How does a small protein grip a surface crowded with acidic side chains and dotted with exposed aromatic and aliphatic ones? Charged groups give up water reluctantly, so a binder has to offer them partners while covering the nonpolar patches in between. That is the problem posed by this site on a bacterial PPC domain-containing protein.

Target sequence: MKEYSDGKVYLLRFDRGEEVITGLLNWARERRLEGAFLSGLGAIENPHLGYFDAKKRSYIDKEFEGEFEIASLTGNLAWDDAGGGEGDVEPKGETEPQPIAHIHVVISGPNFLAFGGHLYSAVVSGTVEIAVIPFGSKLERKYKEELNLKLLD

The starting design is a helical minibinder of 87 residues: QPPLSLKDVYRAYALFFRLRRARRRLAEGDESAAARVEALAAELRETFGRIGGFSPEDVERYEGYEAHDFSYNFQRRTARLAAERAR

Predicted starting complex, target first:
């Protein structure tokens, strides 16, 4: 990964073979970044997307095999300082608070058909470029039982 | 201890989702997915072994997570491991 900055915003260039979510969150943690807006594009392989099913209060997920363009990547970084919530199976105190990403993408394949959803995973096949615009204050996510999700609060 | 392998972290994360898809196909009656399930499960467990810091019980639990729970808990555990090994 290579970083560019003007002192206000960052541009991250991901290299082939890096995983977008784990790479972004590792970078954000090292920077102690507690809130940001994200916008990006690139070329990826085998992305995994999710769709939230409100009736089940859970995600449906799907792997898209092959290489895709990221036509749109948007999202945010926030701070998750909740330990021992209903979704947490690790003992309280075994994990540390850290950045959490919420990212949606639109991807397209060789036939230019587009698919969109919540991004779980994507491996960089060419390059991925993500602008990170720090938010001037801490953003936090907290568990909301009615949706079984961590929402900005 | 050696530094946390980001390559193996990336791989384990991707393998979980591939294994999840293969298991879904097998459960839907696609018998051709059985060999793929076995191969992906073996590769995922081997990758957890290279990362280290996961007991056999941890590996079984992580393999059985729903997608959202895996995403959340795996990132938090690997972040802790990265911090510990940097000291």
């Amino acid at each position: 990964m290579k970083e560019y900055s003007d002192g206000k915003v960052y541009l991250l260039r991901f290299d082939r073979g890096e995983e977008v979510i784990t790479g972004l969150l590792n970078w954000a943690r090292e920077r102690r970044l507690e809130g940001a807006f994200l916008s990006g594009l690139g070329a990826i392989e085998n992305p995994h997307l999710g769709y939230f099913d409100a009736k089940k209060r859970s995600y449906i997920d799907k792997e898209f095999e092959g290489e895709f363009e990221i036509a749109s990547l948007t999202g945010n970084l926030a701070w998750d300082d909740a330990g021992g919530g209903e979704g947490d199976v690790e003992p309280k105190g075994e994990t540390e608070p850290q950045p959490i990403a919420h990212i949606h993408v639109v991807i397209s394949g060789p036939n230019f058909l587009a698919f969109g959803g919540h991004l779980y995973s994507a491996v960089v096949s060419g390059t991925v470029e993500i602008a990170v615009i720090p938010f001037g204050s801490k953003l936090e996510r907290k568990y909301k039982e009615e949706l079984n999700l961590k929402l900005l609060d | 201890q050696p530094p946390l392998s980001l390559k193996d972290v990336y791989r384990a994360y991707a393998l979980f989702f591939r294994l999840r898809r293969a298991r879904r196909r097998l459960a839907e009656g696609d018998e051709s997915a059985a060999a793929r399930v076995e191969a992906l499960a073996a590769e995922l467990r081997e990758t957890f072994g290279r990362i280290g810091g996961f007991s056999p019980e941890d590996v079984e639990r992580y393999e059985g997570y729903e997608a959202h729970d895996f995403s959340y808990n795996f990132q938090r555990r690997t972040a802790r491991l990265a911090a510990e090994r940097a000291r």

All structures and binding effects here are computed, not measured. Each round makes one or two changes to the best design so far and is compared with it.

Problem: Round 1 makes the change Tyr62Arg in the binder's third helix, where the tyrosine lies against the target's Glu90 and hydrogen-bonds to it. How does arginine compare?

Solution: It comes out far behind in the prediction, and Tyr62 stays. The variant cannot be placed reliably on the target. A complementary charge apparently does not replace what the rigid phenol ring provides.

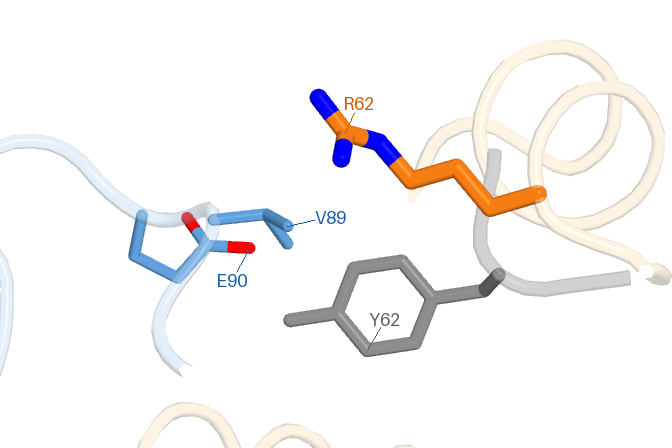
Tyr62Arg, laid onto the earlier design's pose, with the old side chain gray, the new one orange, and target residues Val89 and Glu90 blue. These views use one predicted model apiece and draw its polar contacts as dashes; only those that persist from model to model count as bonds in the text.

Problem: Round 2 tries Phe17Tyr in the first helix, on a ring that rests against the target's His48, Tyr120 and Ser121. What does an added hydroxyl do?

Solution: The prediction puts the variant behind, with no dependable binding geometry. The hydroxyl may be crowded or short of a hydrogen-bond partner. Phe17 is kept.

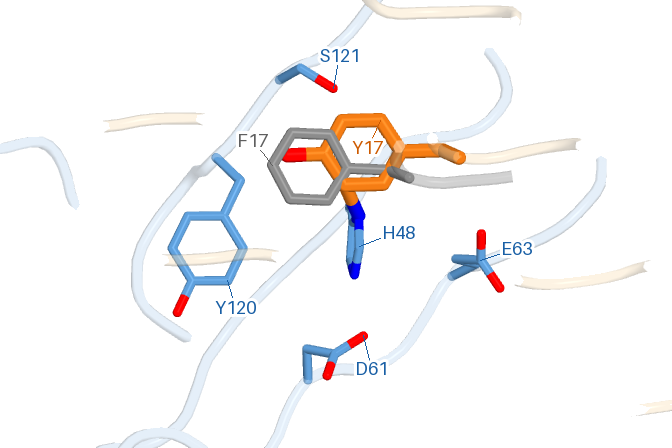
Phe17Tyr among target residues His48, Tyr120 and Ser121.

Problem: In round 3, Ala67Gly removes a fourth-helix methyl group that touches the target's Asp61 and Tyr120. What follows?

Solution: Glycine comes out behind, and the model settles on no convincing complex. Lost packing and a floppier helix are both plausible causes.

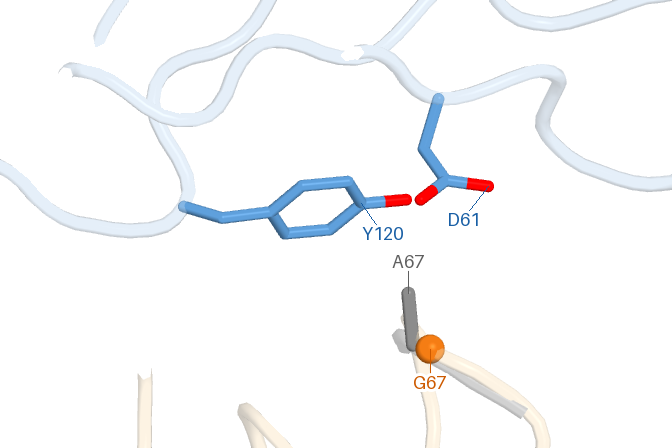
Ala67Gly beside target residues Asp61 and Tyr120.

Problem: Round 4 pairs Arg61Phe in the third helix with Gln75Val in the fourth. The arginine touches the target's Val89 and forms a salt bridge with its Glu90, while the glutamine meets its Leu25. How do two nonpolar replacements fare?

Solution: Together they fall behind in the prediction and are dropped. With no trustworthy structure, removing the charge and introducing valine, a poor helix former, both remain possible explanations.

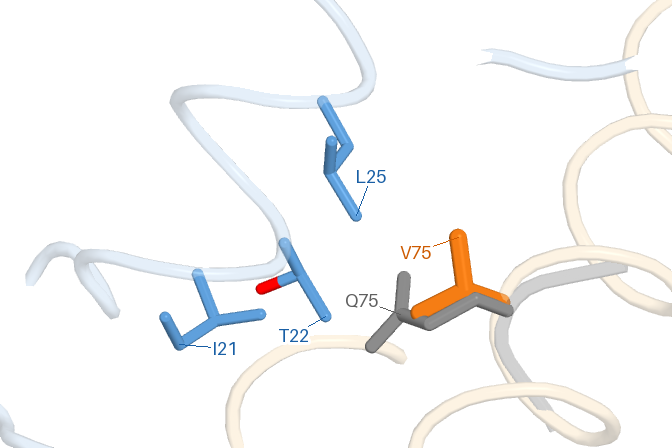
Gln75Val near target residues Ile21, Thr22 and Leu25.

Problem: Round 5 combines His68Ile and Ala79Asn in the fourth helix. The histidine leans on the target's Tyr59, and the alanine just grazes its Arg29 and Gln98. What is the effect?

Solution: This pair comes out behind, and neither change is kept. Its placement on the target is uncertain, so contacts cannot show which is responsible.

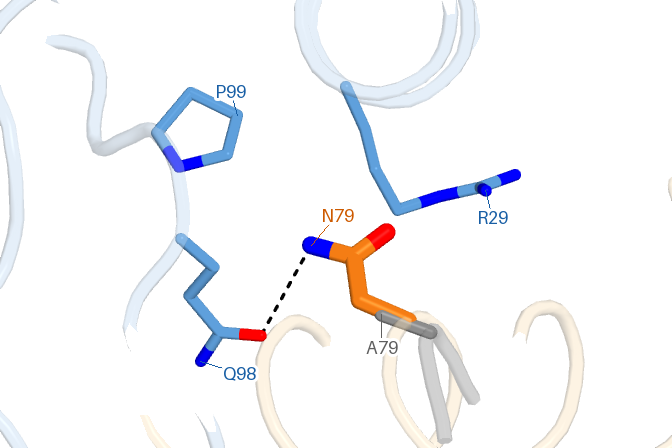
Ala79Asn with target residues Arg29, Gln98 and Pro99.

Problem: Round 6 tests Ala79Thr alone, at the fringe of the target's Arg29 and Gln98. Does a larger side chain matter there?

Solution: The two designs come out about level in the prediction, so alanine stays. Threonine makes fuller contact with both target residues, but any gain may be offset by its weaker preference for a helix.

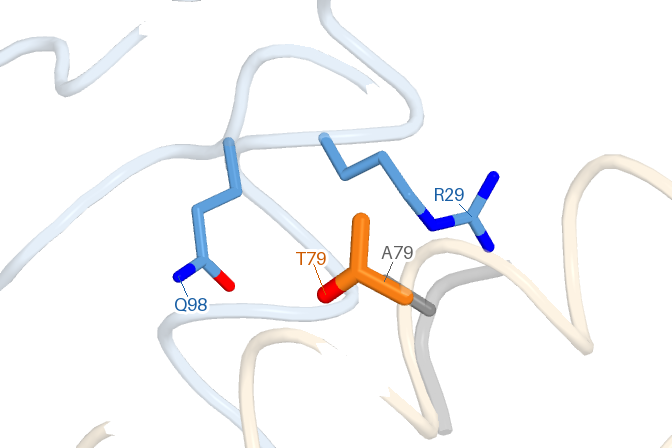
Ala79Thr facing target residues Arg29 and Gln98.

Problem: Round 7 brings Tyr65Phe to a binder loop, where the tyrosine sits against the target's Val89. What happens without the hydroxyl?

Solution: The variant comes out far ahead in the prediction and becomes the best design so far. Phenylalanine still covers Val89. The binder's Asp69 and Asn73 gain contacts with the target's Gly87 and Val89, respectively, and its Gln75 hydrogen-bonds to the target's Thr22. A wholly nonpolar side chain probably suits the valine better, letting its neighbours settle in.

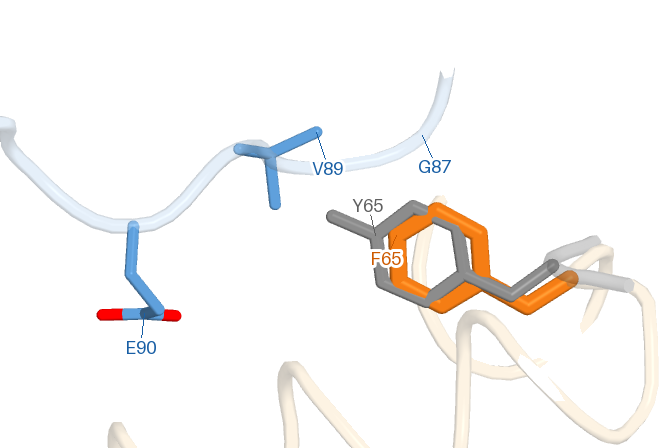
Tyr65Phe beside target residues Gly87, Val89 and Glu90.

Problem: With Phe65 in place, round 8 tries Arg61Tyr. The arginine now rests on the target's Val89. How does a ring do in its place?

Solution: It lands far behind, and Arg61 remains. Tyrosine touches the target's Pro91 instead, and the binder's first helix loses contacts with the target's Gly23, Asn26 and Glu63. The ring may shift how the whole binder sits.

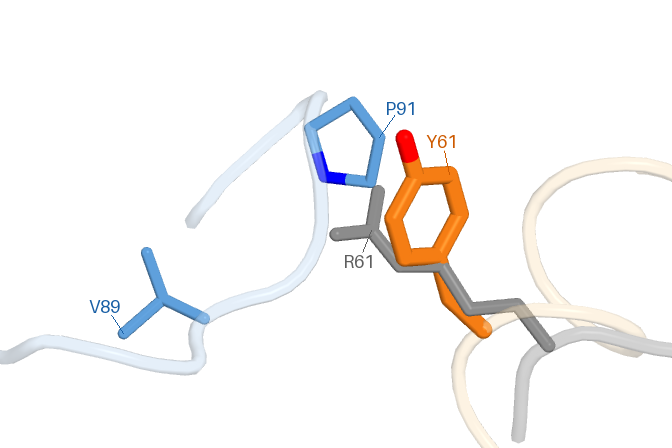
Arg61Tyr with target residues Val89 and Pro91.

Problem: Round 9 joins Tyr10Gln with Phe65Leu. The first-helix tyrosine spans the target's Glu18, Glu19, Thr22 and Gly23, and the phenylalanine covers its Val89. What comes of replacing both rings?

Solution: The pair comes out ahead in the prediction, and both changes carry forward. Gln10 touches the target's Glu19 and hydrogen-bonds to its backbone, while Leu65 keeps the valine contact. The target's Thr22 gains packing from the binder's Tyr13 but loses its bond to Gln75. The new backbone bond may help, though neither change is tested alone.

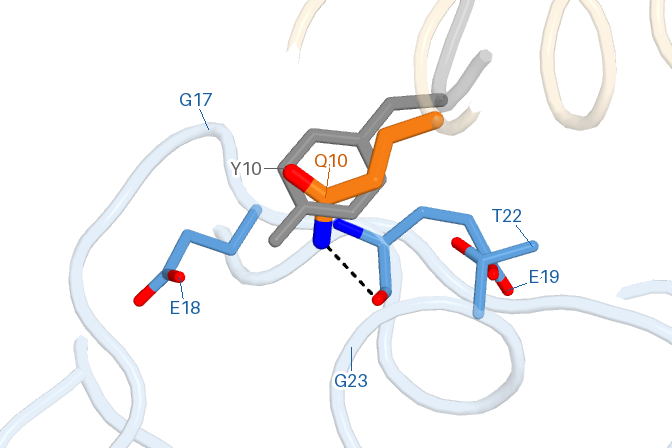
Tyr10Gln near target residues Glu18, Glu19, Thr22 and Gly23.

Problem: Round 10 introduces Ala67Arg where the methyl group meets the target's Asp61 and Tyr120. How is a long, positive side chain received?

Solution: The prediction places it far behind. Arginine keeps both contacts and forms a salt bridge with Asp61, but the binder's Arg20 loses its own bridge there, and its His68 loses a hydrogen bond to Tyr120. The newcomer seems to displace existing partners.

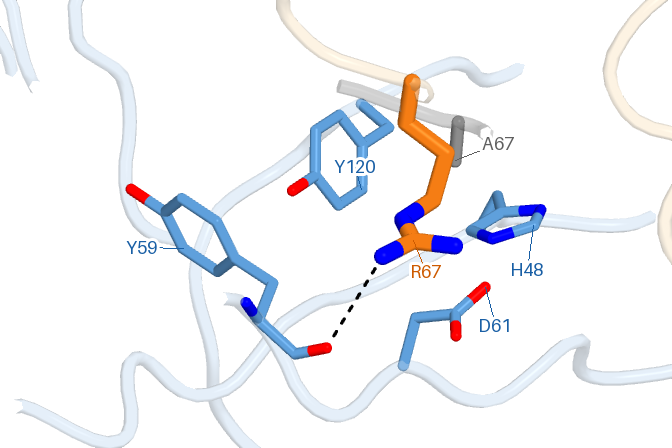
Ala67Arg among target residues His48, Tyr59, Asp61 and Tyr120.

Problem: Round 11 makes Tyr62Phe and Ala83Gly. The tyrosine touches the target's Val89 and hydrogen-bonds to its Glu90, and the fourth-helix alanine only brushes its Glu96. Where does this trimming lead?

Solution: The variant comes out behind and is set aside. Phe62 keeps the valine contact but cannot make the hydrogen bond, and the binder's Arg77 no longer packs against Glu90. A looser hold on that glutamate is a likely cause, although glycine could also weaken the helix.

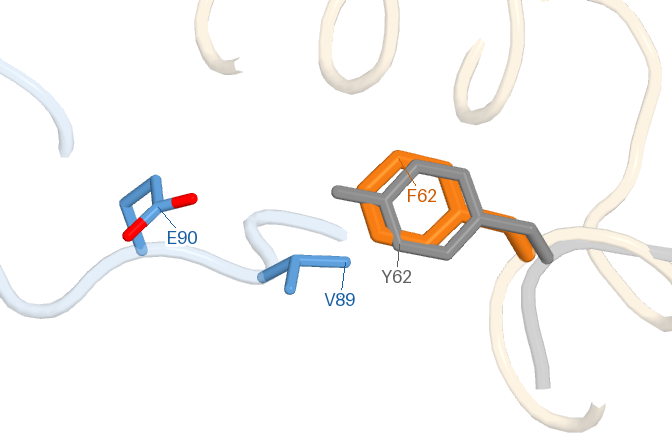
Tyr62Phe beside target residues Val89 and Glu90.

Problem: In round 12, Ala67Asn puts an amide where alanine contacts the target's Asp61 and Tyr120. How does a neutral polar group compare?

Solution: Asparagine finishes far behind in the prediction. It hydrogen-bonds to the target's His48 and Asp61, but the binder's Arg24 loses its bond to the Asp61 backbone, and its Tyr72 loses one to the target's Asp80. Fitting the amide in appears to cost more than it returns.

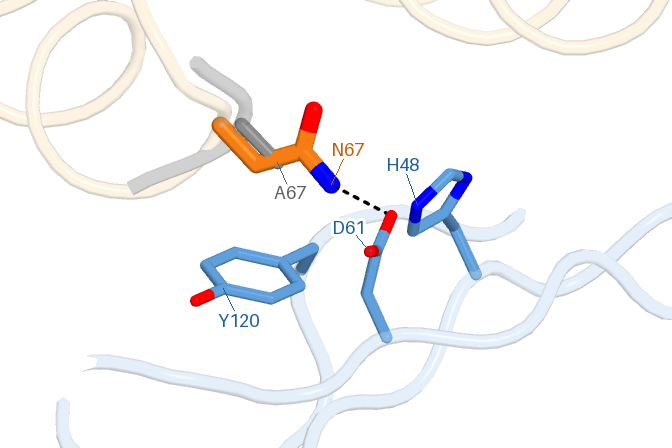
Ala67Asn with target residues His48, Asp61 and Tyr120.

Problem: Round 13 couples Phe17Ser with Arg80Pro. The ring lies on the target's His48, Tyr120 and Ser121, while the fourth-helix arginine hardly reaches its Glu90 and Glu94. What is the result?

Solution: The design comes out far behind, with no credible bound arrangement. Serine presumably leaves the aromatic patch uncovered, and proline may disrupt the helix, but their effects cannot be separated.

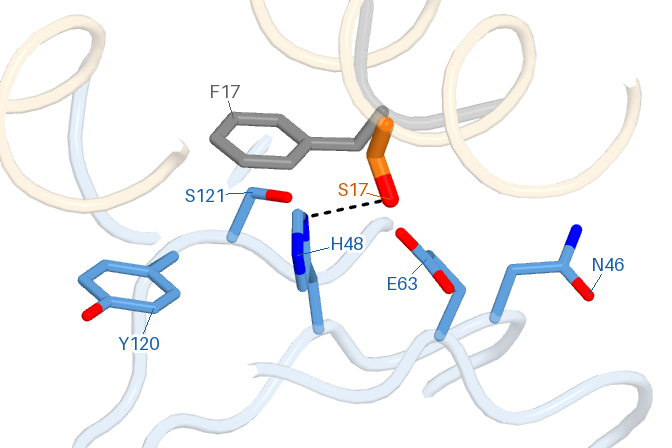
Phe17Ser facing target residues His48, Tyr120 and Ser121.

Problem: Round 14 tries Ala67Glu, again at the contact with the target's Asp61 and Tyr120. What does a negative charge do?

Solution: It leaves the design far behind in the prediction, so Ala67 stays. Glutamate only skims the target's Ser58, Tyr59 and Tyr120, and Asp61 loses a salt bridge and a backbone hydrogen bond from the binder's Arg20 and Arg24, respectively. Extra bulk and repulsion from the aspartate probably both contribute.

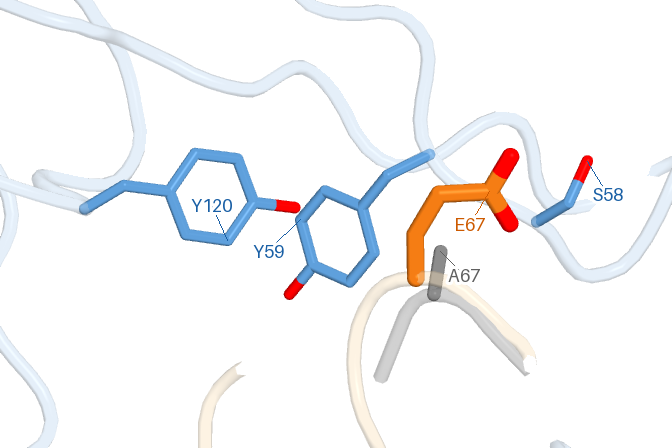
Ala67Glu near target residues Ser58, Tyr59 and Tyr120, with the old binder laid onto the new pose.

Problem: Round 15 makes Tyr13Leu in the first helix. This tyrosine contacts the target's Glu19, Ile21, Thr22, Tyr120 and Ser121 and hydrogen-bonds to the Tyr120 backbone. How does leucine fare?

Solution: Leucine comes out far behind, and Tyr13 is retained. Of those contacts, only Glu19 and Ser121 remain. The position seems to need the ring's reach, its hydroxyl, or both.

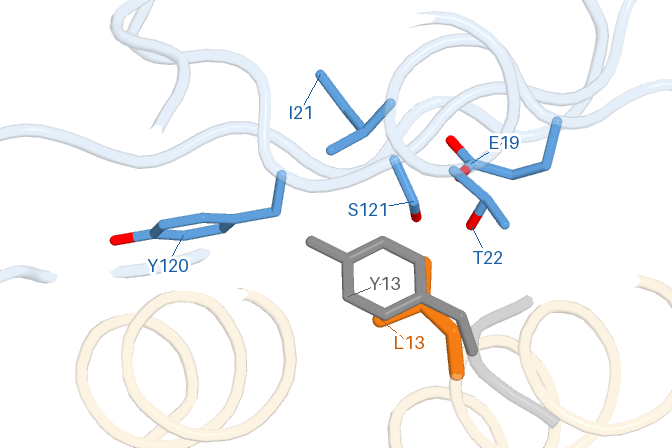
Tyr13Leu among target residues Glu19, Ile21, Thr22, Tyr120 and Ser121.

Problem: Round 16 tests Arg21Trp in the first helix. The arginine hydrogen-bonds to the target's Asn46, forms a salt bridge with its Glu63 and touches its Glu65. What does exchanging charge for a broad ring do?

Solution: Tryptophan comes out ahead in the prediction and joins the best design so far. It lies across the target's Lys62, Glu63 and Glu65, hydrogen-bonding to the last. The binder's Arg18 takes over the bridge to Glu63, though its Arg25 loses one to Glu65. The indole likely adds useful packing while a neighbour supplies the charge.

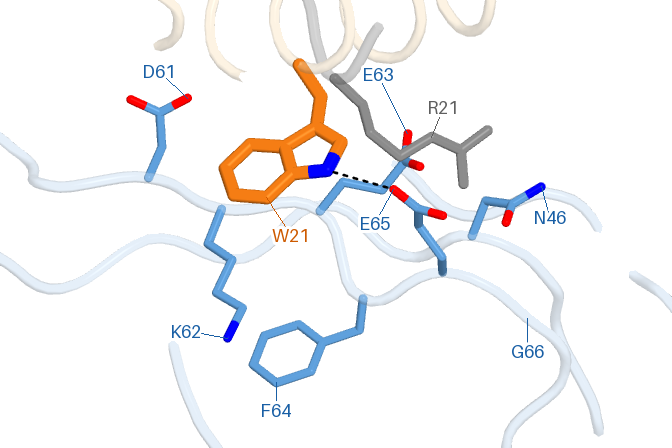
Arg21Trp with target residues Asn46, Lys62, Glu63 and Glu65.

Problem: Round 17 places Ala67Pro at the start of the fourth helix, where alanine meets the target's Asp61 and Tyr120. How does proline compare?

Solution: The prediction is roughly a tie, and alanine is kept. Proline preserves both contacts, probably because it is compact, nonpolar and often tolerated in a helix's first turn.

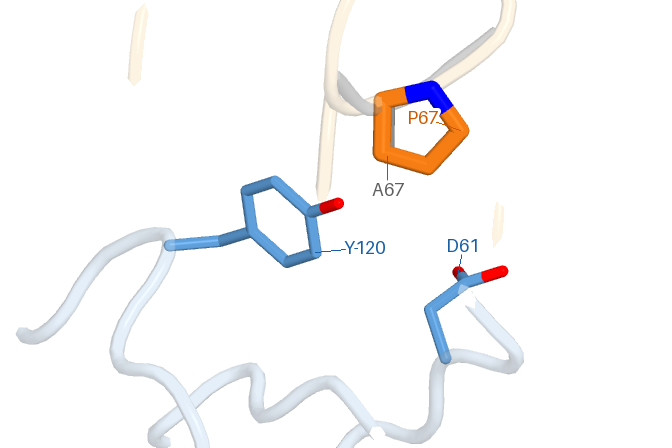
Ala67Pro beside target residues Asp61 and Tyr120.

Problem: Round 18 combines Asp8Leu and His68Asp. The first-helix aspartate has no lasting target contact, while the histidine touches the target's Tyr59, Tyr120 and Leu149 and hydrogen-bonds to Tyr120. What do they do together?

Solution: They come out about even with the best design so far and are not adopted. Leu8 stays out of the interface, and Asp68 touches both tyrosines without the hydrogen bond. That bond may be dispensable, unless the leucine compensates indirectly.

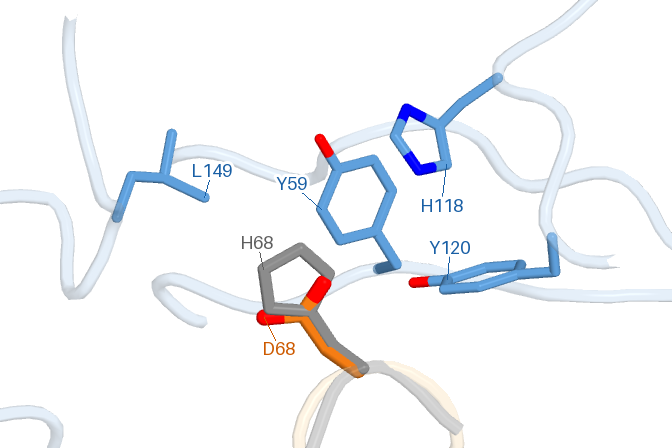
His68Asp among target residues Tyr59, His118, Tyr120 and Leu149.

Problem: Round 19 pairs Asn73Tyr with Ala79Gln in the fourth helix. The asparagine touches the target's Asp88 and Val89 and hydrogen-bonds to its backbone at Gly87 and Val89, and the alanine meets its Arg29. How do larger side chains fare?

Solution: The prediction is essentially unchanged, and neither is kept. Tyr73 holds on to Val89 but lacks the backbone bonds, while Gln79 adds packing and a hydrogen bond to the target's Gln98. Gains and losses may cancel.

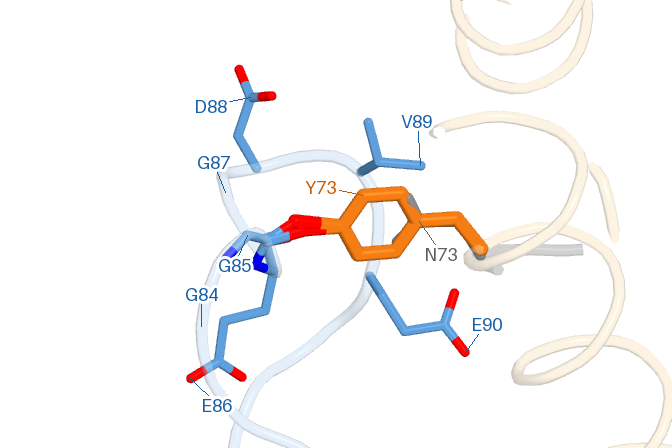
Asn73Tyr along the target loop from Gly84 to Glu90.

The best design overall is that of round 16, carrying Tyr10Gln, Arg21Trp and Tyr65Leu. It comes out far ahead of the start in the prediction, with a confidently modelled interface.

Final sequence: QPPLSLKDVQRAYALFFRLRWARRRLAEGDESAAARVEALAAELRETFGRIGGFSPEDVERYEGLEAHDFSYNFQRRTARLAAERAR

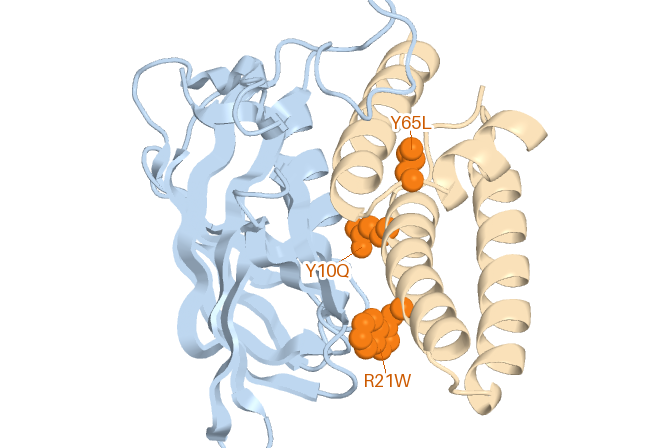
The final complex, with the target pale blue, the binder pale orange, and side chains that differ from the start as orange spheres.

What, then, does this target want from a binder? Along the first helix, the predictions favor Tyr13 and Phe17 against the target's Tyr120 and Ser121, and Trp21 across its Lys62, Glu63 and Glu65. Arginines at binder positions 18, 20 and 24 pair with the target's Glu63 and Asp61. At the target's Val89 and Glu90, the predictions favor keeping the binder's Arg61 and Tyr62 and making position 65 nonpolar, with either phenylalanine or, alongside Gln10, leucine. In the fourth helix, Tyr72, Arg76 and Arg77 meet further target acids in the model, position 67 does best with a compact nonpolar side chain, and extra contacts from position 79 bring no evident gain.

The predictions disfavor glycine or larger polar and charged residues at binder position 67, leucine at 13, tyrosine at 17 or 61, and arginine at 62. Even on so acidic a surface, a new salt bridge or hydrogen bond is not expected to improve binding merely by forming, and it has to be weighed against the contacts it displaces.